User: What chemical problem does this site on a RelE/StbE family addiction module toxin pose for a nanobody?

Reply: It combines hydrophobic strands with loops rich in charge, so a binder has to cover greasy side chains while accommodating the polar groups beside them. All structures and rankings here are computed, not measured.

User: Here are the sequences, each numbered consecutively rather than by an antibody scheme.

Target: MRRLIWAKAFRRALKRIVKQRPDILPKVEKALRLLAEDPFHPELHSHKLKGQLERMWACSIDYDNRILFMFLKNPDSGADDVLLVSMGTHQEVY

Starting nanobody: QVQLQESGGGLVQAGGSLRLSCAASGSISSRSYMGWYRQAPGKQREFVAISLYRKTVDAGSVKGRFTISRDNAKNTVYLQMNSLEPEDTAVYYCNVITPDSDYWGQGTQVTVSA

A model of the two together, with the target as the first chain:
Amino acid sequence: MRRLIWAKAFRRALKRIVKQRPDILPKVEKALRLLAEDPFHPELHSHKLKGQLERMWACSIDYDNRILFMFLKNPDSGADDVLLVSMGTHQEVY
Amino acid sequence: QVQLQESGGGLVQAGGSLRLSCAASGSISSRSYMGWYRQAPGKQREFVAISLYRKTVDAGSVKGRFTISRDNAKNTVYLQMNSLEPEDTAVYYCNVITPDSDYWGQGTQVTVSA
């Protein structure tokens, strides 16, 4: 299992989005569990961003919503940690 | 190849402030990320903050007391640490992530006395 690190911006975005759409919370929880188990799980549709967001990854929560994340090196385990950077709709995160 | 030179660590009383600096030598592209990590005695390395080209990301655990900034003309990243607490005592490491490699500084000790 990879360690998930919660950035301040991610926590703030999650609180905002859940307030607007409480029904998204179970989908976020599933995405976070999958990210910890396997960031490349097919259901996540993870992909690396390009241009100014190089080294940033995105995965899907649902049709419109994304989690932005980065891999951080972890010398204490065989797998990188996952830094949860932000989340939101395509328009909000890009 | 990138080399990093850190400065600004030291001993400070609780409630005080310090400003860490990390200058990178060599060519640093706009696609490079610069950030700070820390390691307290007996603990694992902890992410503190990272400066992307247009955006900053910081750990929630520092509760807004630390501010990262970046001077791209000088290839330098800063960490302004305010309202320091004894639990902030750690070695602070500069980290630079280029498209090709990750680079780490030697670390600078920050000690916060009660």

What about R to S at position 31 with T to I at position 98?

Reply: The binder's R31, in CDR1, forms a salt bridge with target E54, and T98, in CDR3, hydrogen-bonds through its backbone to target R55. The variant ranks about level with its parent, the best design so far, which stays. S31 has no steady contact and I98 keeps the bond, suggesting the salt bridge is dispensable.

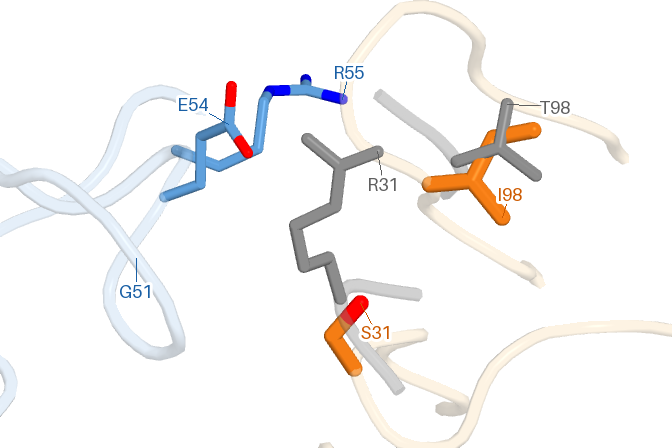
R to S at position 31 and T to I at position 98 near target E54 and R55, with old side chains gray, new ones orange and the target blue. Here and below, any dashes link polar atoms that lie close in one sampled model; only those that persist from model to model count as bonds in the text.

User: And R to N at position 31 with I to E at position 97?

Reply: R31 pairs with target E54, while CDR3's I97 lies against target R55. The ranking is essentially unchanged. N31 makes no lasting contact. E97 gains a salt bridge to target R55, but the binder's D102 loses its own, perhaps an even trade.

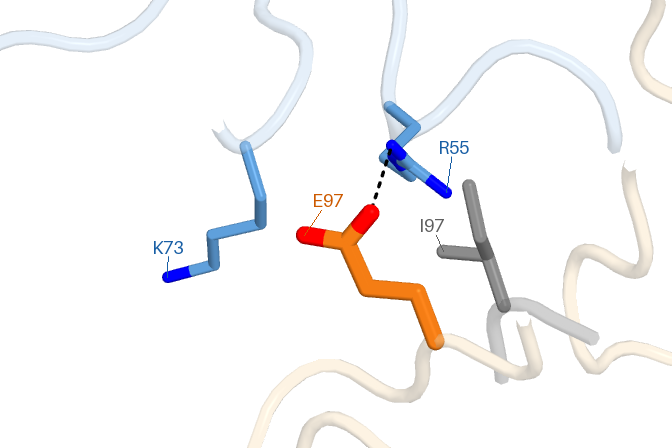
I to E at position 97, with target R55 and K73.

User: R to K at position 31 with D to G at position 102?

Reply: Besides R31's link to E54, this alters CDR3's D102, which forms salt bridges with target R55 and K73. The pair is computed to be unfavorable, and no reliable binding arrangement emerges. Removing a side chain that engages both basic residues may be the cost.

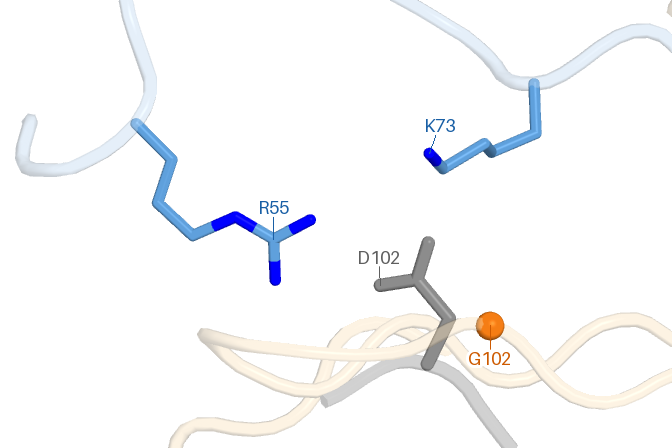
D to G at position 102, with target R55 and K73.

User: R to K at position 31 with Y to V at position 33?

Reply: R31 meets target E54. Y33, also in CDR1, hydrogen-bonds to E54's backbone and rests against target E54, R55 and M70. This variant ranks worse. Its placement is uncertain, so contacts cannot explain why.

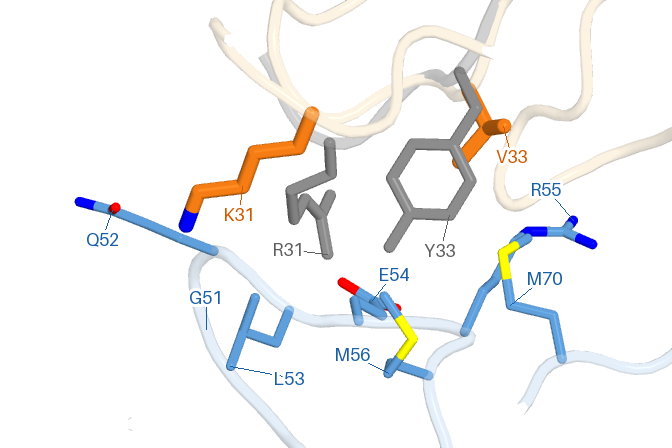
Y to V at position 33 and R to K at position 31, overlaid on the parent's pose near target E54, R55 and M70.

User: R to I at position 31 with P to L at position 99?

Reply: R31 has its salt bridge, and CDR3's P99 only grazes target E54 and R55. The mutations are computed to be unfavorable. Without a dependable model of the complex, neither can be singled out.

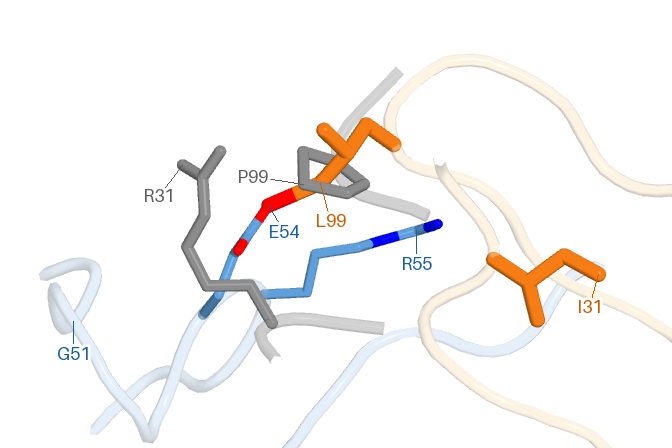
P to L at position 99 and R to I at position 31, with target E54 and R55.

User: Y to W at position 33 with L to V at position 52?

Reply: Y33 covers target E54, R55 and M70, while L52, in CDR2, brushes target M56 and M70. The result ranks worse, with no settled position on the target. Tryptophan might crowd this spot, though that is conjecture.

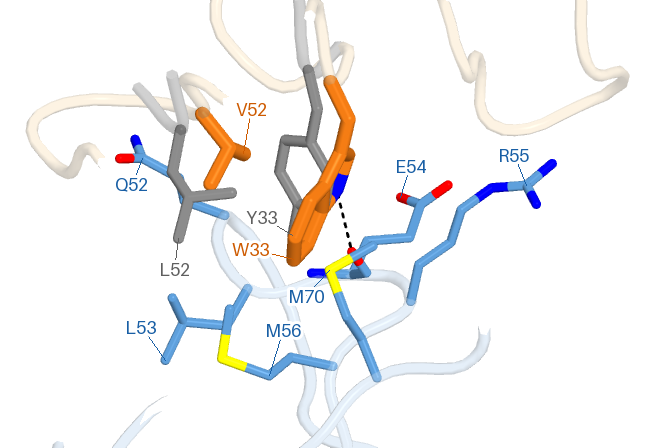
Y to W at position 33 and L to V at position 52, with target R55, M56 and M70.

User: T to I at position 98 with D to Y at position 102?

Reply: T98's backbone bonds to target R55, and D102 pairs with target R55 and K73. The change is computed to be neutral. I98 retains its bond, while Y102 hydrogen-bonds to R55 and lies along both basic side chains, plausibly replacing the salt bridges.

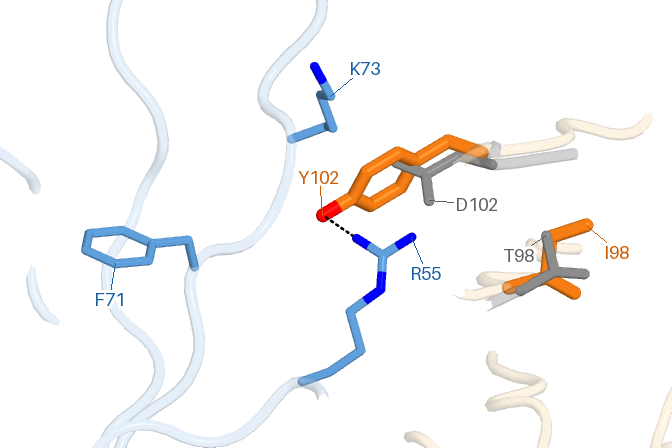
D to Y at position 102 and T to I at position 98, with target R55 and K73.

User: R to Y at position 54 with I to F at position 97?

Reply: CDR2's R54 has no steady partner, and I97 leans on target R55. This pair ranks worse. The predicted docking is unreliable, leaving the cause open.

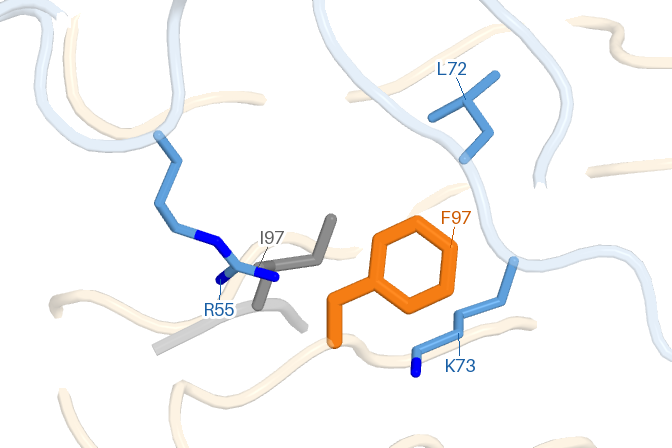
I to F at position 97, with target R55, L72 and K73.

User: D to Y at position 58 with T to R at position 98?

Reply: CDR2's D58 makes a backbone-to-backbone hydrogen bond with target K8, and T98's backbone reaches target R55. The variant ranks about the same, so the starting design remains the parent. Both bonds survive, probably because neither depends on the side chain.

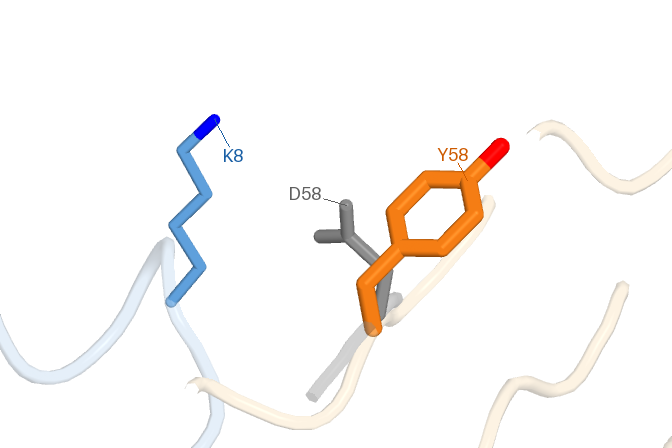
D to Y at position 58, with target K8.

User: R to K at position 31 with D to E at position 58?

Reply: The original residues bond to target E54 and K8, respectively. This variant ranks better and becomes the parent. K31 just skims target R55, E58 keeps the K8 bond, and D102 loses its salt bridge to R55. New backbone bonds join binder G60 to target W6 and binder I97 to target R55. These may help, but neither mutation can claim the credit alone.

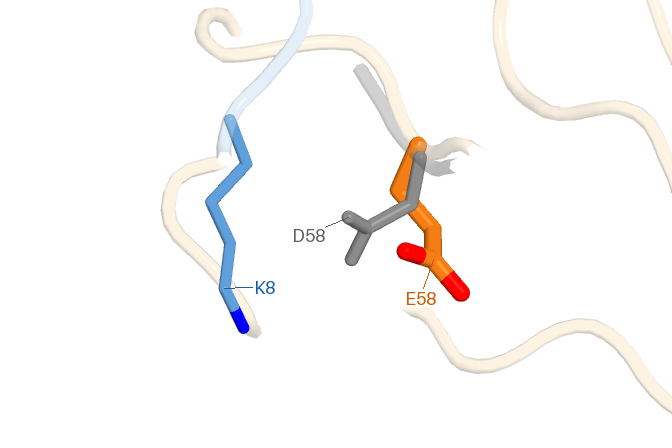
D to E at position 58, with target K8.

User: K to E at position 31 with D to R at position 102?

Reply: K31 lightly touches target R55, and D102 sits against target K73. The double charge reversal ranks far worse and yields no trustworthy complex. Arginine at 102 may be repelled by target K73 and R55.

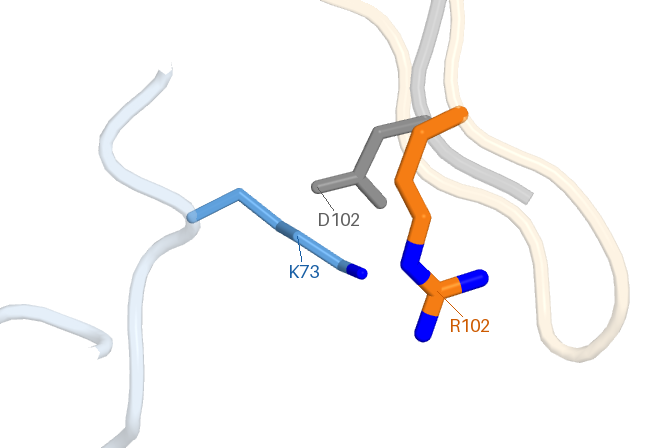
D to R at position 102, overlaid on the parent's pose beside target K73.

User: Y to G at position 33 with K to R at position 55?

Reply: Y33 now rests on target R55 and M70, and the binder's K55, in CDR2, barely reaches target V85 and S86. The combination ranks far better and is carried forward. G33 has no steady contact, the binder's new R55 hydrogen-bonds to the backbone of target V93, and D102 regains its salt bridge. Arginine's long reach and multiple hydrogen-bond donors likely help, though glycine may contribute too.

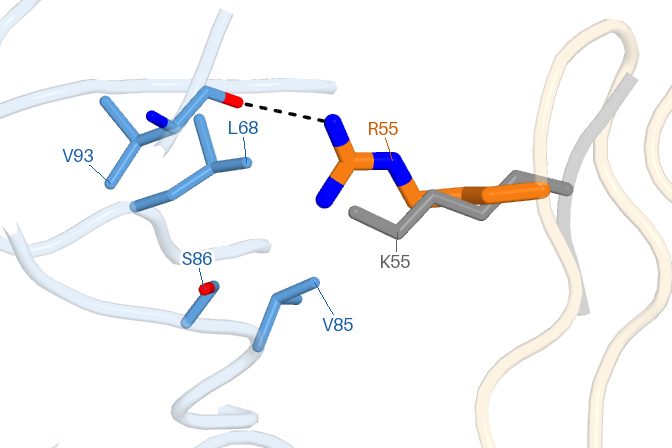
K to R at position 55, with target V85, S86 and V93.

User: Y to P at position 53 with P to R at position 99?

Reply: CDR2's Y53 lies against target Q52, and P99 grazes target R55. Together the mutations are computed to be favorable, giving a new parent. P53 has no steady partner and R99 only brushes target L53, E54 and R55, so the contacts do not explain the gain.

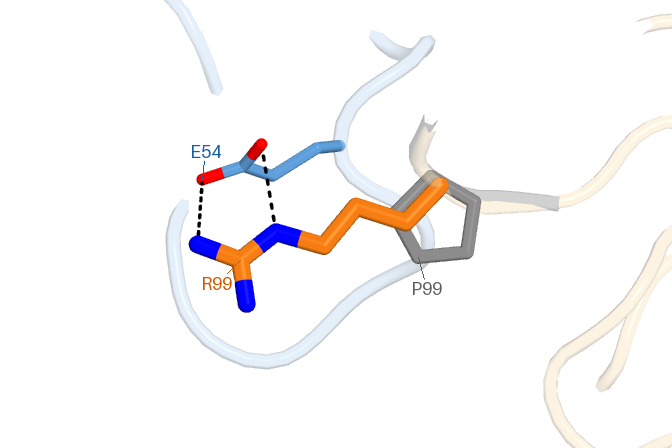
P to R at position 99, with target E54.

User: K to F at position 31 with E to W at position 58?

Reply: K31 skims target L53, and E58 holds the backbone bond to target K8. The variant ties, roughly, and the parent stays. F31 finds no steady contact, while W58 keeps the bond and adds packing against K8. Again the backbone appears to matter most at 58.

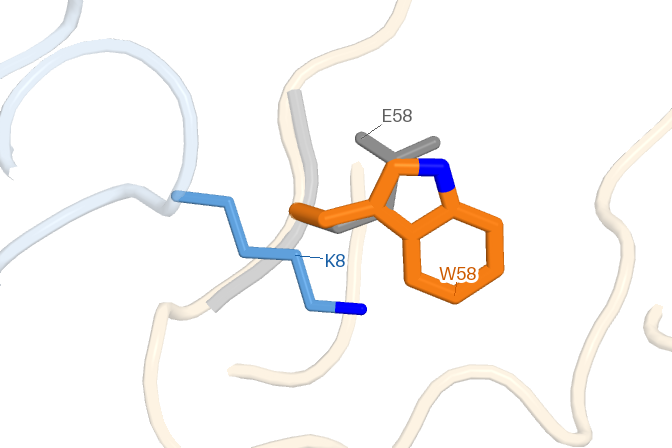
E to W at position 58, with target K8.

User: R to G at position 55 with I to V at position 97?

Reply: The binder's R55 bonds to target V93, and I97 contacts the target's R55. This is computed to be strongly unfavorable. V97 still packs there and also meets target M70, but G55 loses touch. The binder's R54 takes over a bond to V93, apparently without making up for the missing arginine.

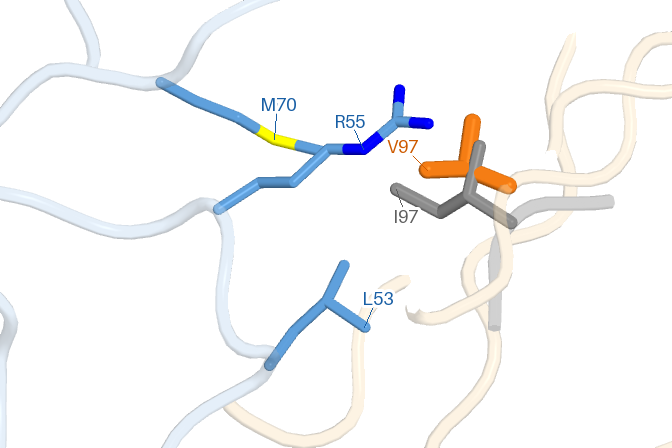
I to V at position 97, with target L53, R55 and M70.

User: V to Y at position 57 with I to Q at position 97?

Reply: CDR2's V57 rests on target L83, and I97 on target R55. The variant ranks worse. Y57 lies against target M56 and V85 instead, and Q97 makes only glancing contacts. The V93 bond and D102's salt bridge both disappear, perhaps because the larger ring disturbs the fit.

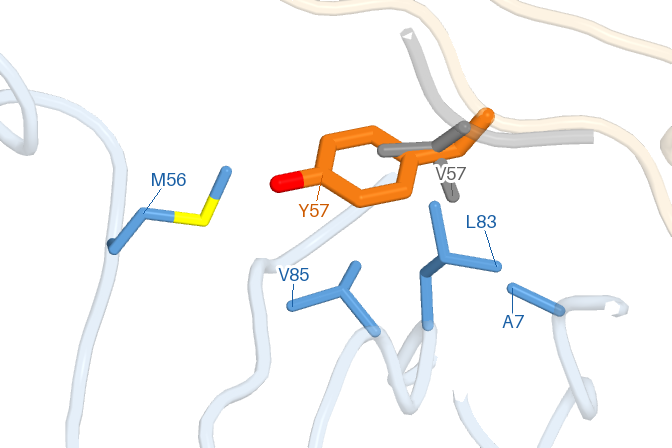
V to Y at position 57, with target M56, L83 and V85.

User: K to F at position 31 with R to V at position 55?

Reply: K31 grazes target L53, and the binder's R55 bonds to target V93. This variant ranks far worse. The nanobody shifts, F31 meets target Q52 and E54, and V55 loses the V93 bond, barely reaching target A7, A9 and V85. Since F31 is tolerated alongside W58, losing arginine is the likelier cause.

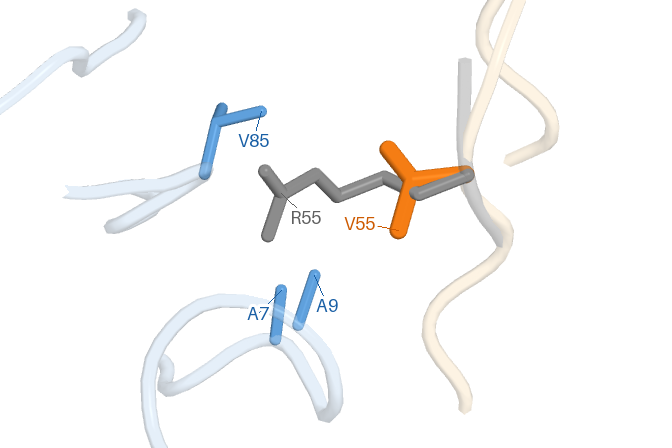
R to V at position 55, with the parent overlaid on the new pose near target A7, A9 and V85.

User: Which design comes out best?

Reply: The one carrying K31, G33, P53, R55, E58 and R99. It ranks far better than the start, with a confidently predicted interface.

Final nanobody: QVQLQESGGGLVQAGGSLRLSCAASGSISSKSGMGWYRQAPGKQREFVAISLPRRTVEAGSVKGRFTISRDNAKNTVYLQMNSLEPEDTAVYYCNVITRDSDYWGQGTQVTVSA

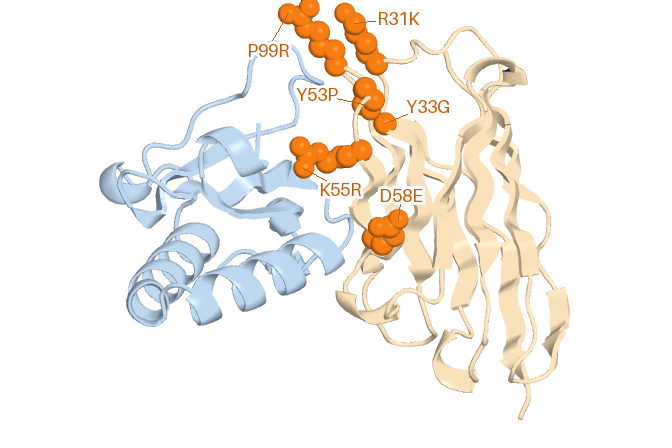
The whole final complex, with the target pale blue, the binder pale orange and side chains that differ from the start as orange spheres.

User: What does this target want from a binder?

Reply: The predictions favor arginine at binder position 55, reaching the backbone of target V93. Hydrophobic F47, L52 and V57 cover target I5, M70, L72 and L83, and framework Q44 and R45 bond to target R3, although F47, Q44 and R45 are never varied. Backbone bonds from binder 58, 60 and 98 hold target K8, W6 and R55, with varied side chains tolerated at 58 and 98. Target R55 and K73 suit aspartate or tyrosine at 102, with isoleucine or glutamate at 97. Position 31 needs no salt bridge, and glycine at 33 works alongside arginine at 55.

The predictions argue against glycine or valine at 55, glycine or arginine at 102, and aromatic rings at 57 or 97. Each warning is tentative, because every mutation comes paired with another.